Designing a nanobody against a HEPN domain protein

The target was a HEPN domain protein from Syntrophaceticus schinkii, possibly a single domain of a longer chain. The binding site lay mostly on helices, with a short stretch of loop at one edge. Every structure and binding effect described here is a computational prediction, with no measurement behind it.

Target sequence: MEKDTLIIYWVETANRDYETMLNLYKSRDYLWSLFIGHLVIEKLIKAVYVKNINDNPPRTHDLLRLAERAKIHTTEEQKDTLDLITTFNLKSASK

Starting nanobody: EVQLVESGGGLVQAGGSLRLSCVASGITIGNSAMAWYRQPPGNERDWVATIFRGFILYADSVKGRFTVSRDNAKNTLYLQMNSLEPEDTATYYCWDFNRNIWGQGTLVTVSS

This is the structural model for those sequences.
């Protein structure tokens, strides 16, 4: 798959997941909304990784590790959020 | 006919501030993942920041000094650059992830 096509795929699917996340939140399905929010962030980080680094991002759900490999700056607050989302995903809906 | 047009570049002293704009036409950037890149003279294009909806990602090199924002009413992406250093000298480009289009760039020169 061409690098540019993969990038577009990640951001377009992130956009669709974002809308699903919002709908789940409005429906008070908070656990599912959070899970989908994890997917949005993961896809964005992968799109940045593919654009900047190479077209073979690590197959991991550890968002902090992925962000670090993509050379994305994370604040301590963002690191805590990414760790929380990663931990939640491993416990509730990890696949 | 989709266009991204950057503006606001210029000459600034080290320690100074500058605000760049990227005006989009032919698309609504509110739903796009948008990025700022910069190309220092004689070097490759470096990623600066990405904004998608309410999510913003920054490169380590600009942490705490640069801020990205978006005005959906003006269909405009902004880059606020503070505490500028000579190493920030580059042509700055905005880029649309979803459409794979670049702006023409705006030159920022930071003198010591």
């Amino acid at each position: 798959m061409e690098k540019d096509t993969l990038i577009i795929y990640w951001v377009e699917t992130a956009n669709r997941d974002y809308e699903t996340m919002l709908n789940l939140y409005k429906s008070r399905d908070y656990l599912w909304s959070l899970f989908i929010g994890h997917l949005v962030i993961e896809k964005l980080i992968k799109a940045v990784y593919v654009k900047n680094i190479n077209d073979n991002p690590p197959r991991t759900h550890d968002l902090l590790r992925l962000a670090e490999r993509a050379k994305i700056h994370t604040t301590e607050e963002q690191k805590d959020t990414l760790d929380l989302i990663t931990t939640f995903n491993l416990k509730s809906a990890s696949k | 006919e989709v266009q991204l047009v950057e503006s606001g570049g210029g000459l600034v002293q080290a320690g100074g501030s500058l605000r760049l704009s990227c005006v989009a036409s032919g698309i609504t950037i509110g739903n796009s993942a948008m990025a700022w890149y910069r190309q220092p003279p004689g070097n490759e294009r470096d990623w600066v920041a990405t904004i998608f909806r309410g999510f913003i990602l920054y490169a380590d090199s600009v942490k705490g000094r640069f801020t990205v924002s978006r005005d959906n009413a003006k269909n405009t992406l902004y880059l606020q650059m503070n505490s500028l250093e000579p190493e920030d000298t580059a042509t700055y480009y905005c880029w649309d992830f979803n459409r794979n289009i670049w702006g023409q760039g705006t030159l920022v020169t930071v003198s010591s």

Residues are numbered sequentially along each chain, rather than by an antibody scheme. The site had a hydrophobic middle, including the target's Val11, Val40, Ile41, Leu44 and Val48, bordered by polar residues such as Asn15, Glu19, Lys51 and the loop's His73. The nanobody met it with CDR2, CDR3, a little of CDR1 and several framework residues. Each design was made from the running best, initially the starting nanobody, and compared with it.

1. T50R+N98Y was predicted to be strongly deleterious. The binder's Thr50 in CDR2 had rested against the target's Val48, and Asn98 in CDR3 against Val11. The variant had no reliable binding pose, so its contacts were unknown. Both substitutions added bulk, and arginine brought charge to a nonpolar spot, so either could have been responsible.

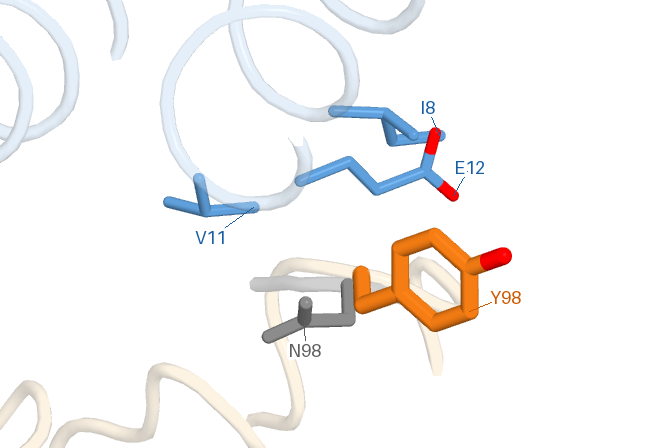
N98Y overlaid on the earlier pose near target Ile8, Val11 and Glu12, with the old side chain gray, the new one orange and target residues blue. Dashes in these pictures mark polar contacts in a single prediction; the description keeps to bonds found in a majority of the models.

2. The prediction for F52L+L57F, both in CDR2, was also strongly deleterious. The binder's Phe52 had lain against the target's Ala14, Asn15, Tyr18, Val40 and Leu44, and Leu57 against Ile72. The variant could not be placed with confidence. Exchanging the two side chains preserved overall hydrophobicity, which suggested that shape mattered as well.

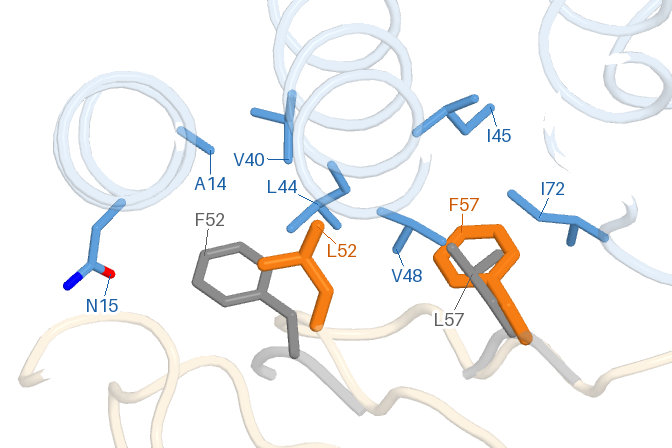
F52L+L57F overlaid on the earlier pose near target Asn15, Val40, Leu44 and Ile72.

3. F55K+Y58Q+F97V was predicted to be highly deleterious. Three binder rings were removed at once. Phe55 in CDR2 had covered the target's Tyr18, Val40, Ile41 and Leu44, while Phe97 in CDR3 had covered Ile7, Val11, Ala47 and Val48. Tyr58 in CDR2 had formed a backbone-to-backbone hydrogen bond with His73. No dependable pose remained, plausibly because lysine and valine were poor replacements for broad nonpolar rings.

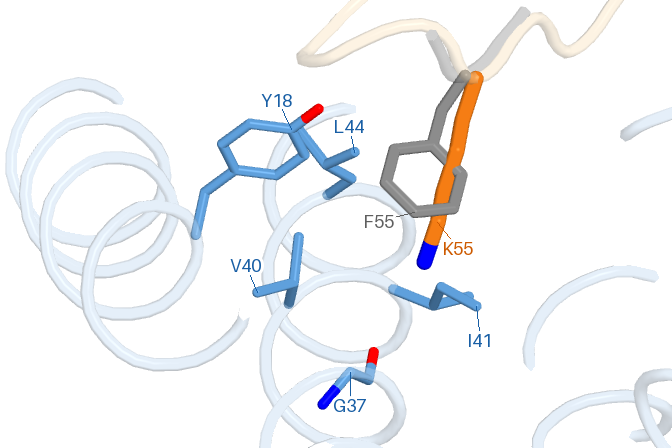
F55K overlaid on the earlier pose near target Tyr18, Val40, Ile41 and Leu44.

4. For R53F+Y58L, the predicted effect was severely deleterious. The binder's Arg53 in CDR2 had hydrogen-bonded to the target's Asn15, leaned on Tyr18 and formed a salt bridge with Glu19. Phenylalanine could supply neither polar interaction, whereas leucine at 58 could in principle keep the backbone bond to His73. The pose was too uncertain to check either point.

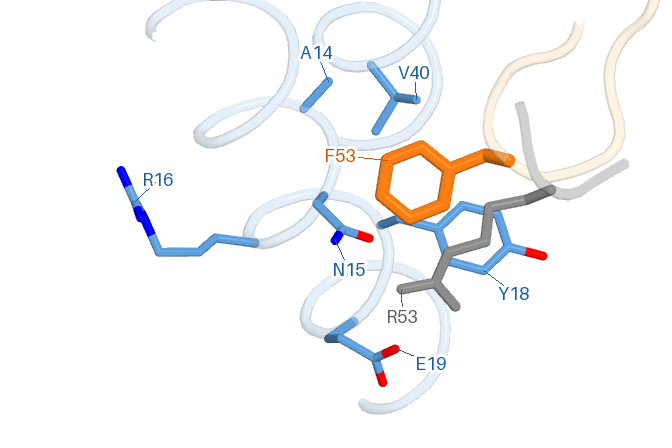
R53F overlaid on the earlier pose near target Asn15, Tyr18 and Glu19.

5. F52Q+R53F was likewise predicted to be strongly deleterious. These neighboring binder residues had both contacted the target's Asn15 and Tyr18. Glutamine now offered an amide to the nonpolar Val40 and Leu44, and phenylalanine offered a ring to the charged Glu19. This reversal of polarity may explain why no clear pose emerged.

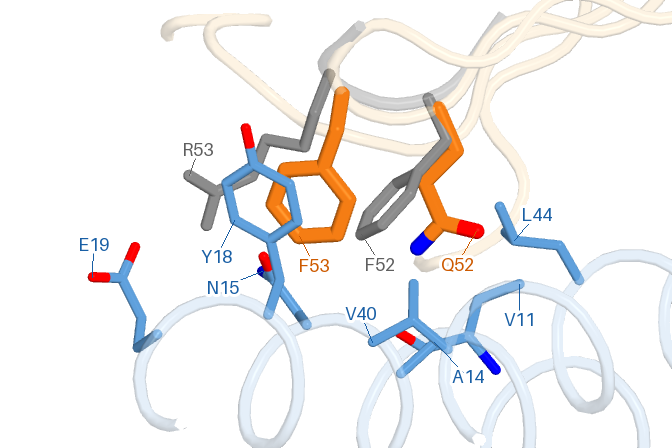
F52Q+R53F overlaid on the earlier pose near target Asn15, Tyr18, Glu19, Val40 and Leu44.

6. A strongly deleterious effect was predicted for A33L+R53P. The binder's Ala33 in CDR1 had sat against the target's Val11, where leucine may have lacked room. Proline removed the polar tip with which Arg53 had reached Asn15 and Glu19, and it also restricts the backbone. With the binding mode unresolved, these explanations could not be separated.

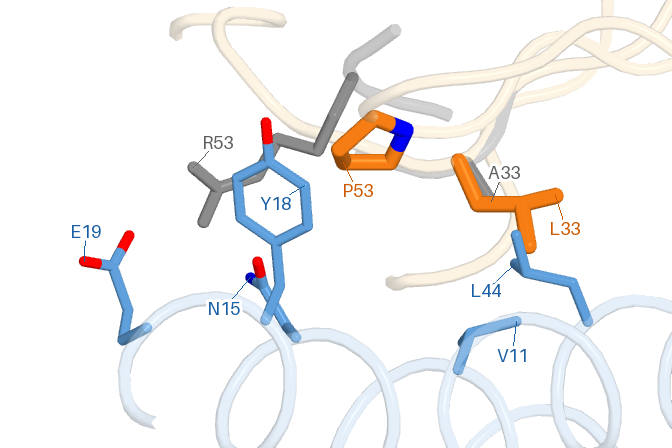
A33L+R53P overlaid on the earlier pose near target Val11, Asn15, Tyr18 and Glu19.

7. R53I+F97L+N98G was predicted to be heavily deleterious and gave no trustworthy pose. Besides losing the charge of Arg53, the binder shrank both CDR3 side chains that had met the target's Val11. Leucine offers less surface than phenylalanine and glycine has no side chain, so this patch may have been left poorly covered.

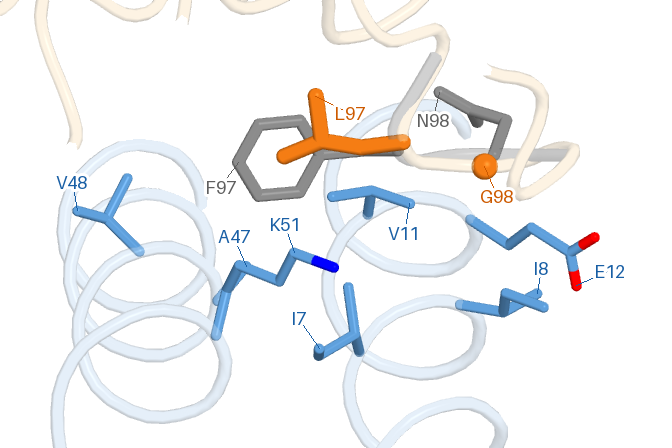
F97L+N98G overlaid on the earlier pose near target Ile7, Val11, Ala47 and Val48.

8. R53L+F55Y+N100H came out as strongly deleterious in the prediction, again with uncertain geometry. Leucine could not reproduce the polar bonds of the binder's Arg53, and tyrosine added a hydroxyl near the target's nonpolar Val40, Ile41 and Leu44. Histidine replaced Asn100 in CDR3, which had hydrogen-bonded to the target's Asp4. Any of the three could have contributed.

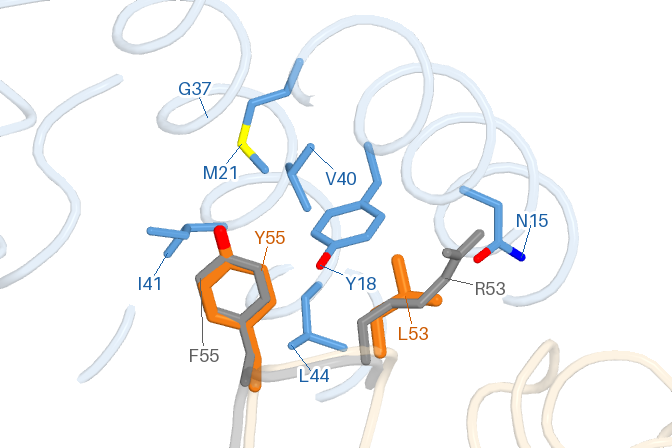
R53L+F55Y near target Asn15, Tyr18, Val40, Ile41 and Leu44.

9. R53K+Y58F was predicted to be neutral and was not carried forward. The binder's Lys53 still leaned on the target's Tyr18 but lost the bonds to Asn15 and Glu19, while Phe58 kept the backbone bond to His73. Elsewhere, the binder's Asn31, Lys63 and Asn98 lost contacts with Asn15, His73 and Val11, respectively. Arginine's particular bonds therefore seemed dispensable here, perhaps because lysine preserved a long, positive side chain.

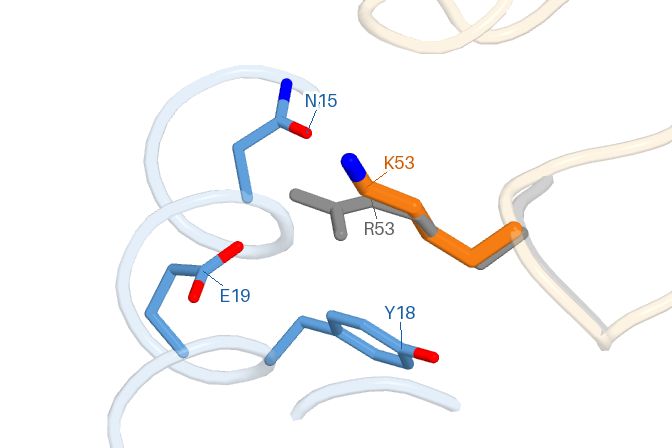
R53K near target Asn15, Tyr18 and Glu19.

10. F55Y+L57N was predicted to be severely deleterious. The binder's Phe55 had covered the hydrophobic patch around the target's Ile41, and Leu57 had contacted Ile72. No convincing pose was found. Both replacements brought polar groups to nonpolar surfaces, where they may have had to shed water without gaining hydrogen-bond partners.

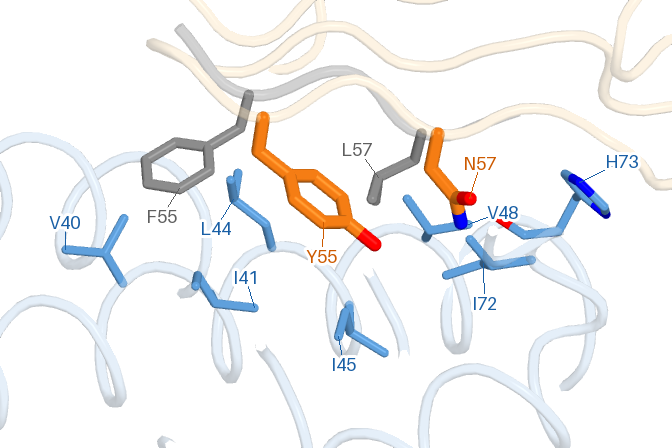
F55Y+L57N overlaid on the earlier pose near target Val40, Ile41, Leu44 and Ile72.

11. F52Y+Y58W was predicted to be beneficial and became the running best. The binder's Tyr52 kept contact with the target's Asn15, Val40 and Leu44 and added a hydrogen bond to Asn15, though it no longer lay against Ala14 or Tyr18. Trp58 preserved the backbone bond to His73. Elsewhere, the binder's Phe97 reached Lys51 and Asn98 hydrogen-bonded to Glu12, while Ala33 eased away from Val11. Tyrosine plausibly suited this border between polar and nonpolar surface, although the two substitutions were not tested separately.

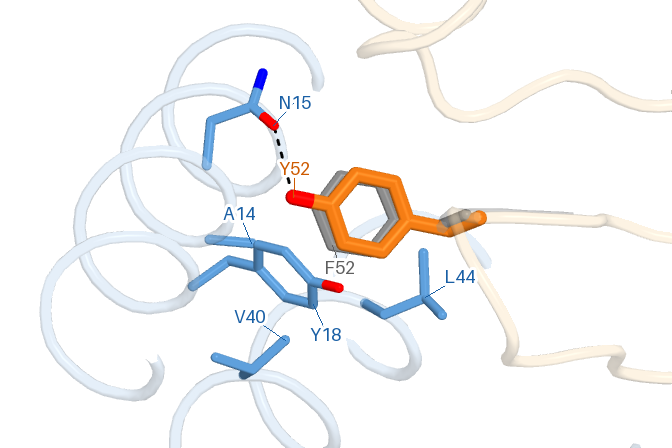
F52Y near target Ala14, Asn15, Tyr18, Val40 and Leu44.

12. With R53V+W58F, the prediction was strongly deleterious, and the pose was unreliable. Valine was short and uncharged where the binder's Arg53 had spanned the target's Asn15, Tyr18 and Glu19. Phenylalanine at 58 had kept the bond to His73 in design 9, so suspicion fell mainly on the valine.

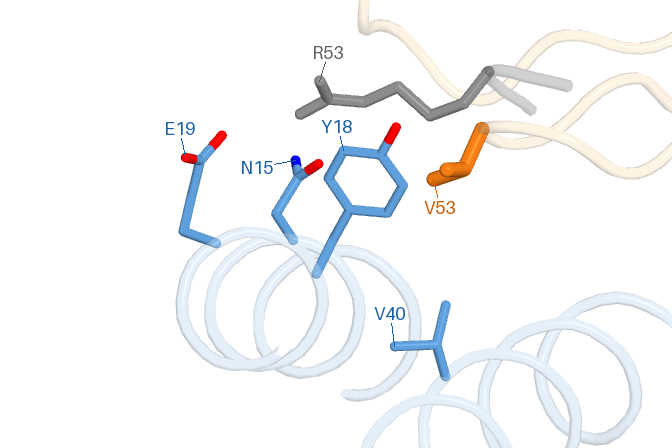
R53V overlaid on the earlier pose near target Asn15, Tyr18 and Glu19.

13. W58F+N98L was predicted to be beneficial and took over as the running best. The binder's Leu98 gave up asparagine's hydrogen bond to the target's Glu12 but contacted Ile8 as well as Val11, a likely better match for two aliphatic side chains. Phe58 retained the bond to His73, further implicating valine in design 12. Meanwhile, the binder's Tyr52 traded contact with Val40 for contact with Ala14 and a hydrogen bond to its backbone. Phe97 no longer lay against Lys51, nor Asn100 against Asp4, although that hydrogen bond persisted.

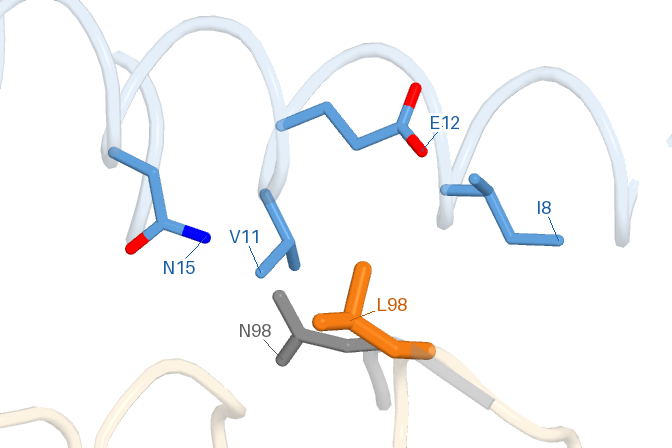
N98L near target Ile8, Val11, Glu12 and Asn15.

14. L57I+A59R was predicted to be highly deleterious. The binder's Leu57 had been touching the target's Leu44 and Ile72, while Ala59 in CDR2 only grazed Lys71 and His73. The variant's placement was uncertain. Isoleucine branches closer to the backbone and may have fitted poorly, or arginine may have crowded the loop and repelled Lys71.

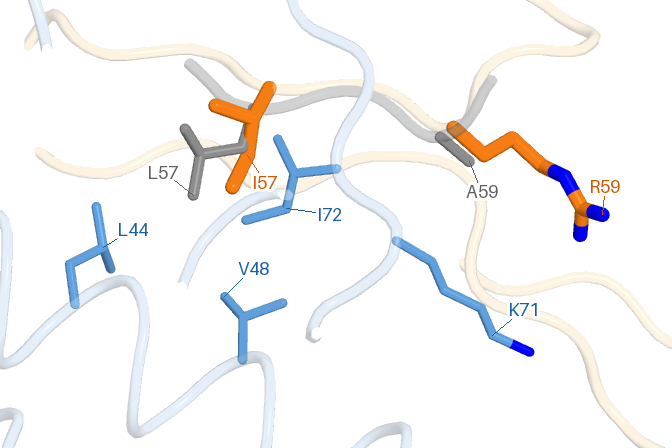
L57I+A59R near target Leu44, Val48, Lys71 and Ile72.

15. A33I+F55Y+N100K had a strongly deleterious predicted effect, with no well-defined pose. The binder's Ala33 had only brushed the target's Val11 and Leu44, Phe55 had lain on Val40 and Ile41, and Asn100 had hydrogen-bonded to Asp4. Lysine could in principle pair with Asp4, so a crowded isoleucine or a buried tyrosine hydroxyl seemed likelier causes, though neither was isolated.

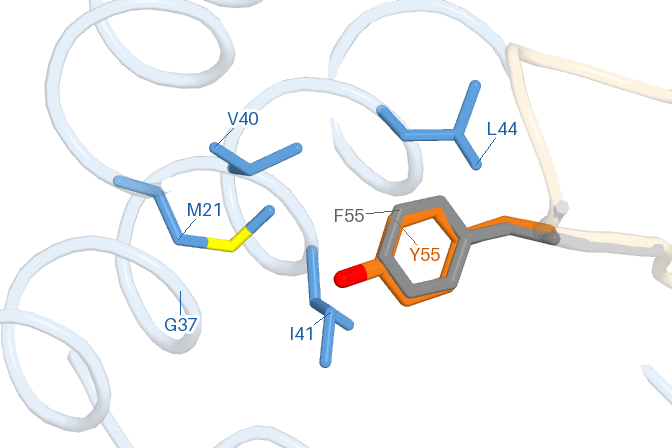
F55Y overlaid on the earlier pose near target Val40, Ile41 and Leu44.

16. N31R+F97Y+N100Q was predicted to be beneficial and became the running best. The binder's Arg31 in CDR1 kept the backbone hydrogen bond to the target's Asn15 and now also rested against it. Tyr97 retained Ile7, Val11, Ala47 and Val48 and added Lys51. Gln100 exchanged the hydrogen bond to Asp4 for packing against Asp4 and Ile8, and the binder's Leu98 gained contact with Glu12. The longer side chains apparently covered more of the site's rim, but the credit belonged to the set.

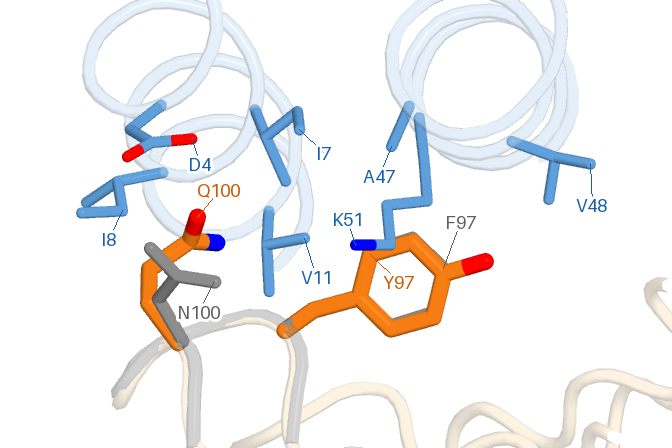
F97Y+N100Q near target Asp4, Ile7, Ile8, Val11, Val48 and Lys51.

17. R53K+F55N was predicted to be strongly deleterious and yielded no credible pose. The binder's Arg53 had been bonding to the target's Asn15 and leaning on Tyr18, while Phe55 covered Val40, Ile41 and Leu44. Lysine had been tolerated in design 9, albeit in a different background, so the small, polar asparagine on a hydrophobic patch was the likelier cause.

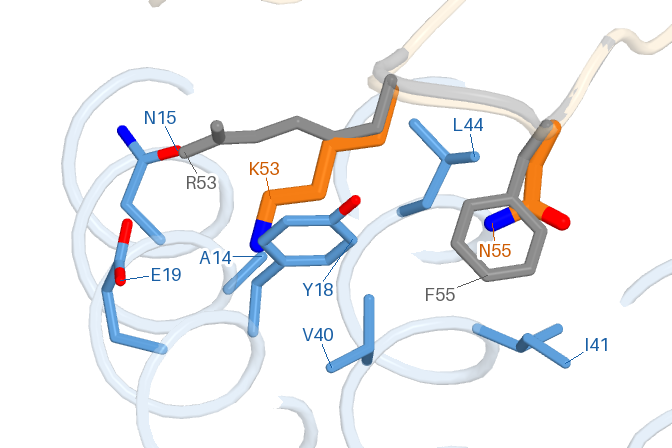
R53K+F55N overlaid on the earlier pose near target Asn15, Tyr18, Val40, Ile41 and Leu44.

Design 16 was the best overall. It carried N31R+F52Y+Y58F+F97Y+N98L+N100Q relative to the start, had a confidently modelled interface and was predicted to bind far better.

Final nanobody: EVQLVESGGGLVQAGGSLRLSCVASGITIGRSAMAWYRQPPGNERDWVATIYRGFILFADSVKGRFTVSRDNAKNTLYLQMNSLEPEDTATYYCWDYLRQIWGQGTLVTVSS

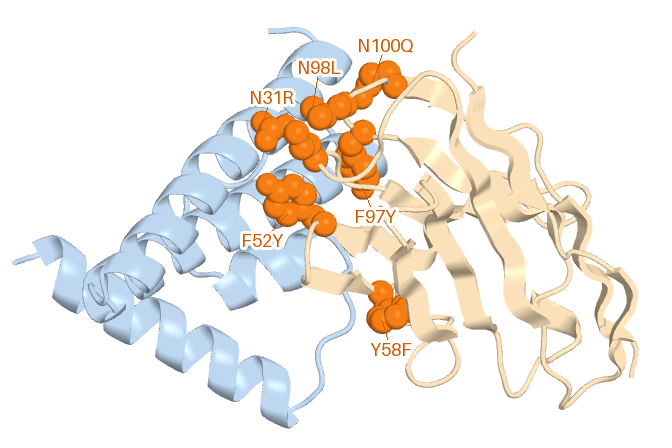
The final complex, with the target pale blue, the binder pale orange and side chains that differ from the start as orange spheres.

Because substitutions always came in groups, the preferences at individual positions remained inferences. The predictions favored aromatic rings at binder positions 52, 55 and 97, over the target's hydrophobic middle. Tyrosine suited 52 and 97, where polar Asn15 and Lys51 were within reach, whereas phenylalanine suited 55, against Val40, Ile41 and Leu44. Position 53 favored a long, positive side chain beside Tyr18, although the final design had no salt bridge to Glu19. Leucine suited 57, against Leu44 and Ile72, and 98, against Ile8 and Val11. Position 58 bonded to His73 through its backbone and accepted three different aromatic residues, while Arg31 and Gln100 fitted the rim.

The unchanged framework completed the interface, with the binder's Tyr37, Trp47, Trp95 and Trp102 (Trp95 at the start of CDR3) gathered around the target's Val48, Lys51 and Asn52, and Asp60 and Lys63 at His73. The predictions argued against designs that removed the ring at 52 or 97, put a polar group (even a hydroxyl) at 55, placed a nonpolar residue at 53, replaced Leu57, or enlarged the small residues at 33, 50 and 59.